Researcher: How can a helical binder cover a loop's proline and leucine while accommodating the charged side chains around them? That is the problem at this site on AmpD, a 1,6-anhydro-N-acetylmuramyl-L-alanine amidase from Gammaproteobacteria.

The target sequence is: MRISDYFFVDAKKILSPNFSDREKNVDLIVLHSISLPEGEYDNDNVEDLFMNKLNFDLHSSFQDLRNVKVSAHLYIKRDGTIIQFVPFNKCAWHAGESIFKGRKNCNEFSIGIEIQGKVDEEYTREQYENLKKIVDALKKFFQLNDVVAHSEISPERKKDPGPLFDWSKLDEN

The starting 68-residue minibinder is: QSPIVRALKARKRALRAEQRELLAQLRAVEASPGRDSPAGKQRIRELKERLRAVMALFIATKLQIYAQ

Backbone model:
Amino acid sequence: MRISDYFFVDAKKILSPNFSDREKNVDLIVLHSISLPEGEYDNDNVEDLFMNKLNFDLHSSFQDLRNVKVSAHLYIKRDGTIIQFVPFNKCAWHAGESIFKGRKNCNEFSIGIEIQGKVDEEYTREQYENLKKIVDALKKFFQLNDVVAHSEISPERKKDPGPLFDWSKLDEN
Amino acid sequence: QSPIVRALKARKRALRAEQRELLAQLRAVEASPGRDSPAGKQRIRELKERLRAVMALFIATKLQIYAQ
């Protein structure tokens, strides 16, 4: 996959207002899982959340989202569709309270990738195929080695991408 | 690298191999004609419980490596 001007050329681009400037080099990829409502996939609610357009009255589980502004760099839908919301040189708001190797505020030095799903369900072949290409391209572009679960940087608070995320799909062969 | 870090990395690799094996078993049950039977559903629950335990140990092992 090719990167131009801090965007994947082949990704659908939906520019989120939920970003900030970054002062630190990028050296971490953080993997997340999201679906709104949980386990419902055939909708645009995640896109709407990241664009500050979500109708919180659509489902009771959205009420906790009413007072937050969040985003990710990339979102991989169940069919493998890749959406980029934030250029890689900007800080997306994905990690929350976090720590990695003693470094707090992981948004400042990481790329956030949301994988459409839930922790109690397997991710799709199409998602893994595209995730592999994305991770390999970002590792090369940023000369980074660390790819971690959200649960690793927020272990008391977060469980995603969960026990059914197949880490072997990211191995080099 | 220290012997402690080497041992933790070996444990991490073993836990990933266990996850891969459990995922293969889960996929096999889910592809079978009997997946919705009481026995199939129970096996799926058991495999998911083991996967949760393996993943918890995998994350804990990675955190121990980071603390070195």

Modeller: All structures and binding effects here are computed, not measured. Each step makes a substitution in the template, meaning the best design so far, and is judged against it.

Researcher: Phe58, in the binder's second helix, rests against the target's Trp167. Could F58I weaken the interaction?

Modeller: Yes, it is predicted to, so Phe58 stays. Ile58 finds no steady contact, probably because it lacks the ring's reach and broad face.

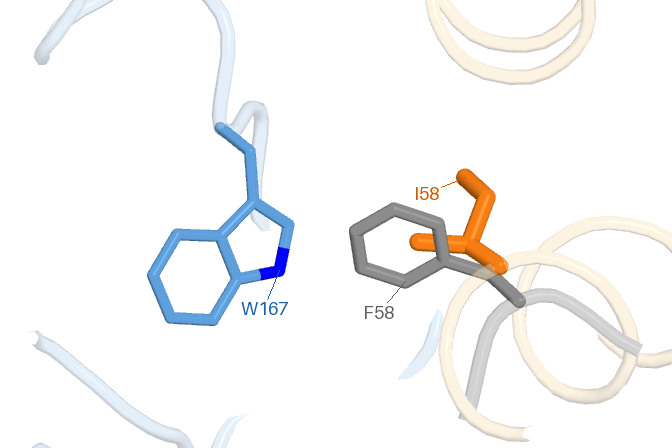
F58I beside target Trp167, with the old side chain gray, the new one orange and the target blue. Throughout, dashed lines are the polar contacts of just the one model drawn; some don't hold up in repeat predictions, and the text doesn't count them.

Researcher: Ala56, on that same helix, has no steady target contact. Is A56E expected to keep, gain or lose binding?

Modeller: It is expected to gain binding, and it enters the template. Glu56 has no steady partner either, so direct contacts don't explain the gain.

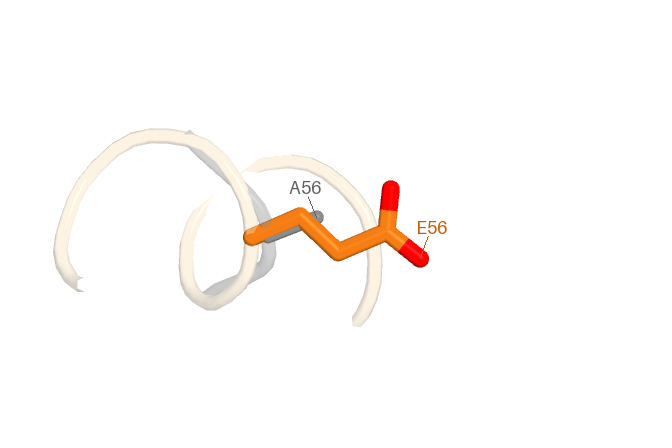
A56E, with no target residue close enough to draw.

Researcher: The binder's neighbouring Met55 lies against target Pro163 and Trp167. What does M55R do to affinity?

Modeller: It lowers predicted affinity sharply. Arg55 meets target Gly162 and Pro163 and hydrogen-bonds to Lys159's backbone, but leaves Trp167, while binder Ile59 loses target Glu152. A charged group probably suits this nonpolar patch poorly.

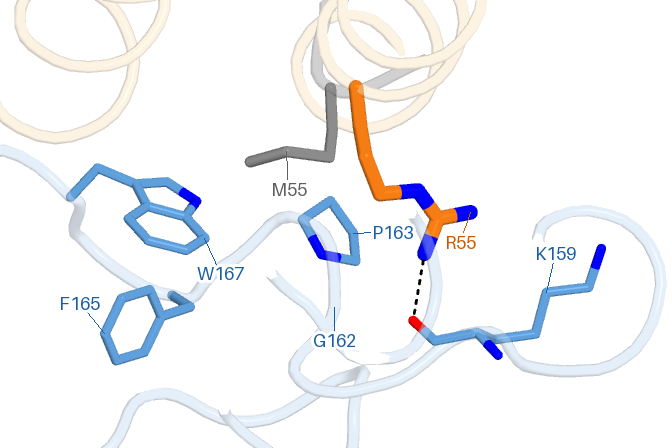
M55R among target Lys159, Gly162, Pro163 and Trp167.

Researcher: Further along, binder Leu63 only grazes target Glu152. Predict the consequence of L63V for engagement.

Modeller: No real change is predicted, and the template keeps leucine. Valine grazes the same residue, suggesting there is little packing to lose.

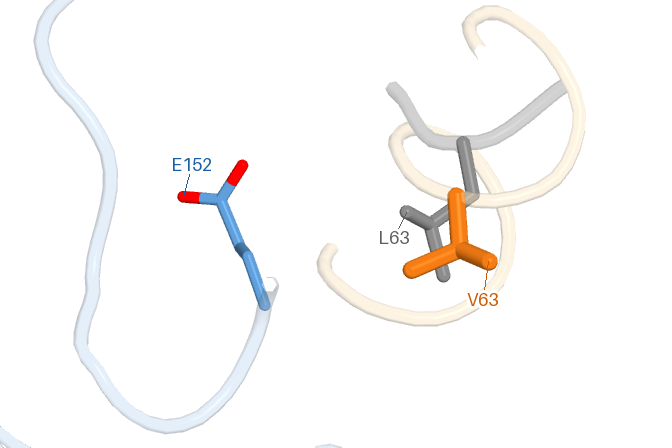
L63V near target Glu152.

Researcher: Leu23, in the binder's first helix, contacts target Leu164 and Asp166. Does L23Y damage the interface?

Modeller: Yes, modelled binding suffers badly. Tyr23 lies along target residues 164 to 166 and hydrogen-bonds to their backbone. However, binder Gln19 loses its hydrogen bonds to the backbone of target Pro163 and Phe165, and binder Arg27 stops packing against target Glu122. The larger ring seems to displace its neighbours.

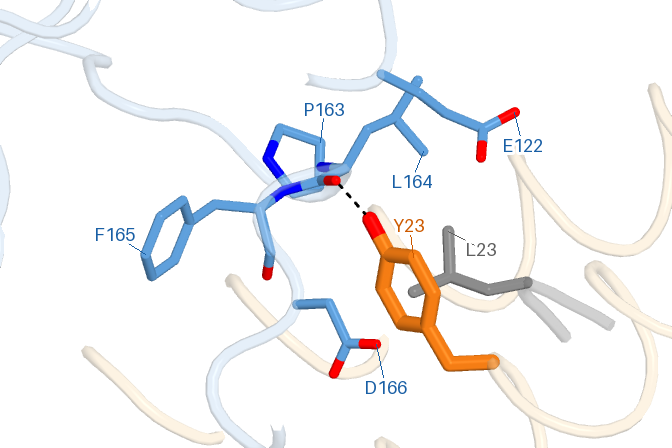
L23Y with target Glu122 and Pro163 through Asp166.

Researcher: Tyr66, near the binder's C-terminus, leans on target Phe100 and Lys101. Does binding get worse or better with Y66Q?

Modeller: Neither, by prediction, so tyrosine stays. Gln66 keeps both contacts and hydrogen-bonds to Lys101's backbone, so the ring appears dispensable.

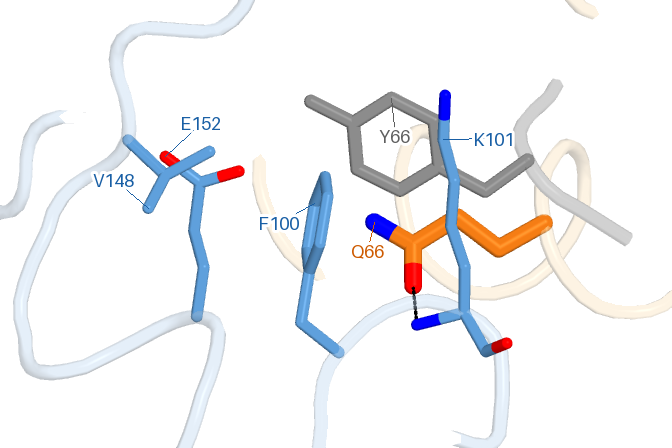
Y66Q with target Phe100, Lys101, Val148 and Glu152.

Researcher: Leu51, in the binder's second helix, touches target Leu164. Could L51M weaken the interaction?

Modeller: Unlikely; it is predicted to strengthen it, and Met51 joins the template. It reaches both Pro163 and Leu164 on the target, perhaps because an unbranched chain follows the loop better. Binder Lys48 gains target Leu164 and binder Ile59 gains target Ser151, although binder Leu23 and Arg52 lose their packing against Leu164 and Pro163, respectively.

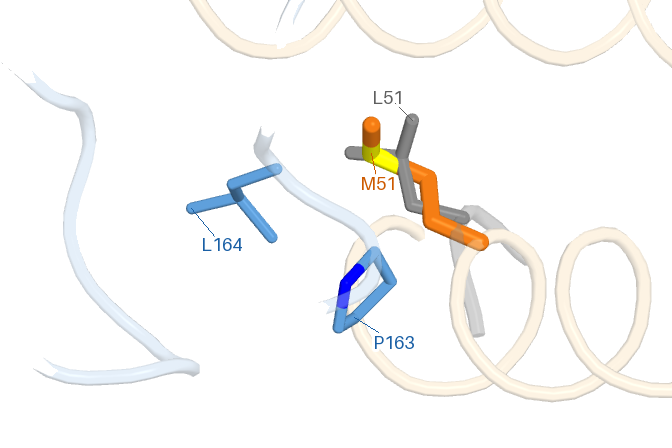
L51M beside target Pro163 and Leu164.

Researcher: Binder Leu23 now sits against target Glu122 and Asp166. Should L23V keep, gain or lose binding?

Modeller: A large loss is expected. No reliable bound arrangement emerges, so its contacts are unknown. With tyrosine also disfavored, the position may need leucine's particular size and shape.

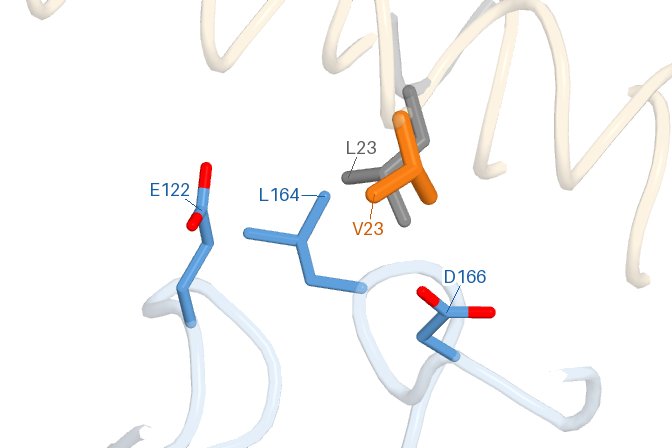
L23V with target Glu122, Leu164 and Asp166.

Researcher: Binder Met51 covers target Pro163 and Leu164. What does M51F do to affinity?

Modeller: Predicted affinity falls steeply, and the binder cannot be placed with confidence. A rigid ring may not fit where leucine and methionine do.

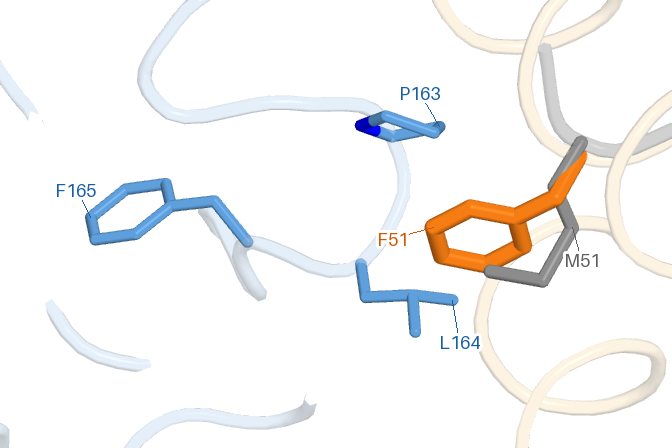
M51F with target Pro163, Leu164 and Phe165.

Researcher: Arg27, in the binder's first helix, lies against target Glu122 and forms salt bridges with it and Asp166. What is the consequence of R27F for engagement?

Modeller: Much weaker engagement is predicted. Phe27 only brushes Glu122, and binder Leu23 loses that contact, though binder Phe58 gains target Asn173. The likely cost is leaving the acidic pair without a positive partner.

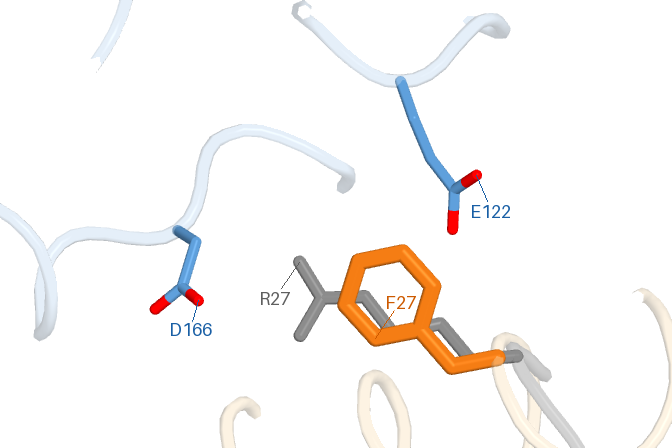
R27F beside target Glu122 and Asp166.

Researcher: Binder Glu56 now just reaches target Lys159. Would E56K damage the interface?

Modeller: Yes, computed binding suffers greatly. Lys56 has no steady contact, and binder Met55 and Ile59 lose some packing, despite gains elsewhere. Glutamate ranks above alanine and far above lysine, which suggests that charge near Lys159 matters.

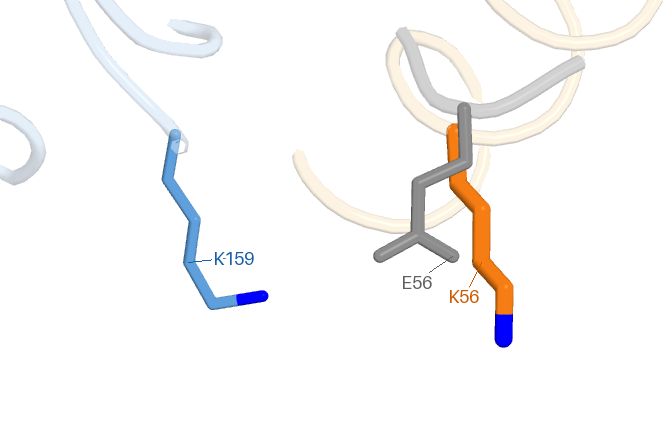
E56K near target Lys159.

Researcher: Ile59, in the binder's second helix, rests on target Ser151 and Glu152. Is binding worse or better with I59Y?

Modeller: Worse, by prediction. Tyr59 contacts target Ala149, Glu152 and Trp167, hydrogen-bonding to the last. Yet binder Met51 loses target Pro163 and binder Met55 loses target Gly162, so the added bulk may unsettle the methionines.

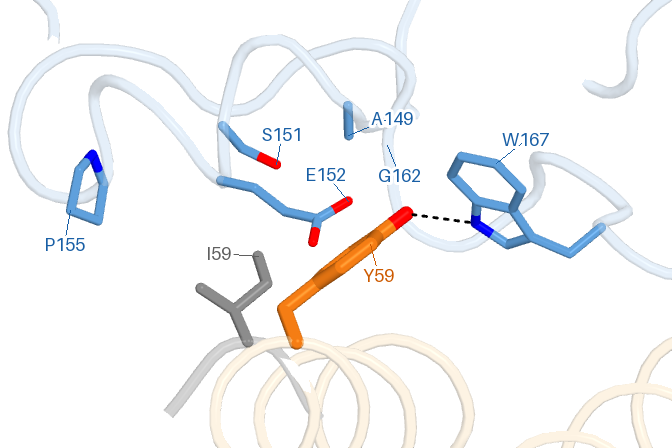
I59Y among target Ala149, Ser151, Glu152 and Trp167.

Researcher: On that helix, binder Arg52 only skims target Pro163. Could R52W weaken the interaction?

Modeller: Unlikely; a stronger interaction is expected, and Trp52 is carried forward. It spreads over target Val119, Lys159 and Pro163, while binder Glu56 gains a salt bridge to Lys159. Both the broad indole surface and that charge pair plausibly contribute.

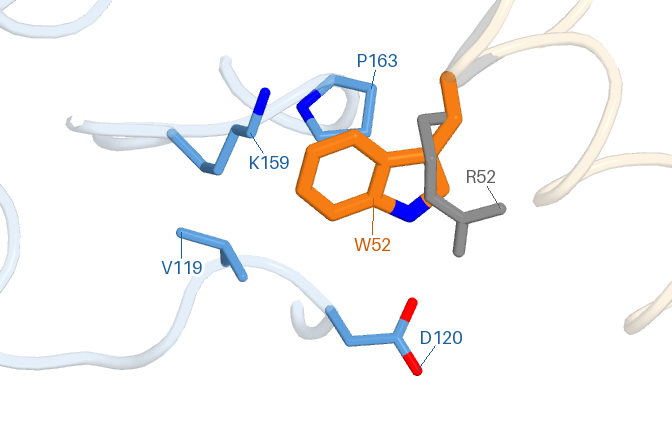
R52W with target Val119, Asp120, Lys159 and Pro163.

Researcher: A helical turn earlier, binder Lys48 hydrogen-bonds to the backbone of target Asp120 and lies against Leu164. Should K48H keep, gain or lose binding?

Modeller: It is expected to lose binding. His48 scarcely reaches either partner, and binder Arg16 loses its packing against target Asn173. Histidine is probably too short for lysine's role.

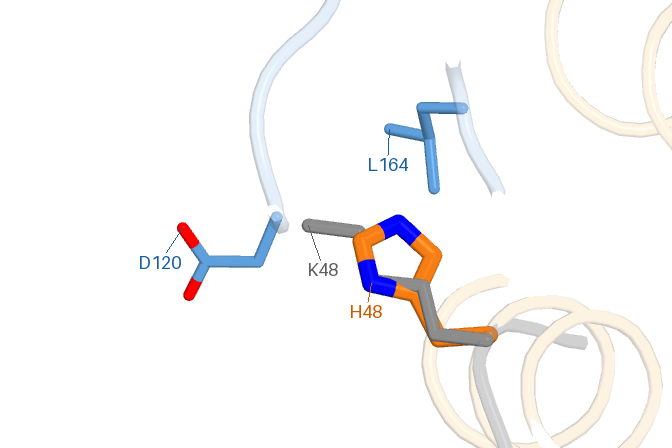
K48H near target Asp120 and Leu164.

Researcher: Arg20, in the binder's first helix, contacts target Ser168. What does R20E do to affinity?

Modeller: Nothing meaningful; predicted affinity holds steady, and arginine stays. Glu20 makes only glancing contact with Ser168, so neither this packing nor the charge seems important.

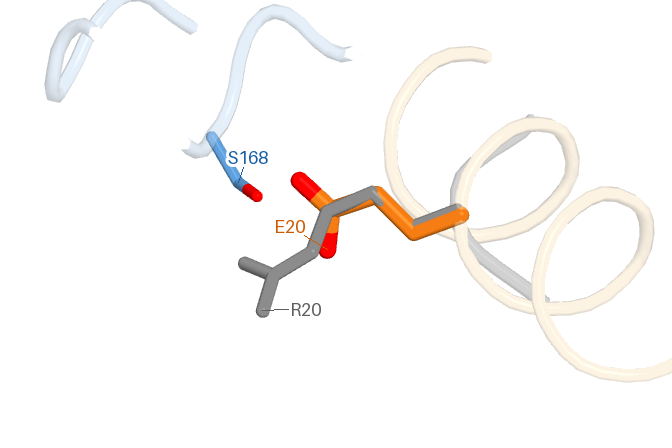
R20E beside target Ser168.

Researcher: Which design ranks best overall?

Modeller: The one carrying L51M, R52W and A56E, which has a confidently modelled interface and is predicted to bind far better than the start.

Its sequence is: QSPIVRALKARKRALRAEQRELLAQLRAVEASPGRDSPAGKQRIRELKERMWAVMELFIATKLQIYAQ

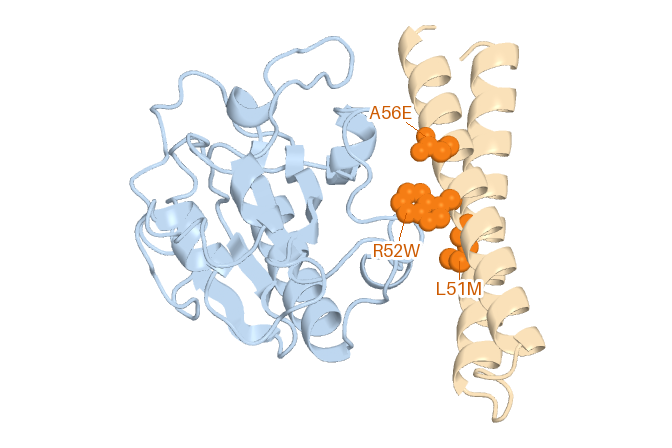
The final complex, with the target pale blue, the binder pale orange and side chains that differ from the start as orange spheres.

Researcher: What does this target want from a binder?

Modeller: The predictions favor well-fitted nonpolar side chains around target Pro163 and Leu164: flexible methionines at binder positions 51 and 55, and a broad tryptophan at 52. Nearby, they prefer the binder's Leu23, Phe58 and Ile59 to the alternatives tried.

Around that core, they favor positive Arg27 facing target Glu122 and Asp166, negative Glu56 near target Lys159, and long Lys48 reaching the target backbone. Binder Gln19's hydrogen bonds may also be worth preserving, though no step isolates them. Binder positions 20, 63 and 66 tolerate the substitutions tried.

The predictions argue against aromatic bulk at binder positions 23, 51 and 59, shorter side chains at 23, 48 and 58, positive charge at 55 or 56, and removing the charge at 27. They also disfavor new hydrogen bonds that come at the expense of neighbouring contacts.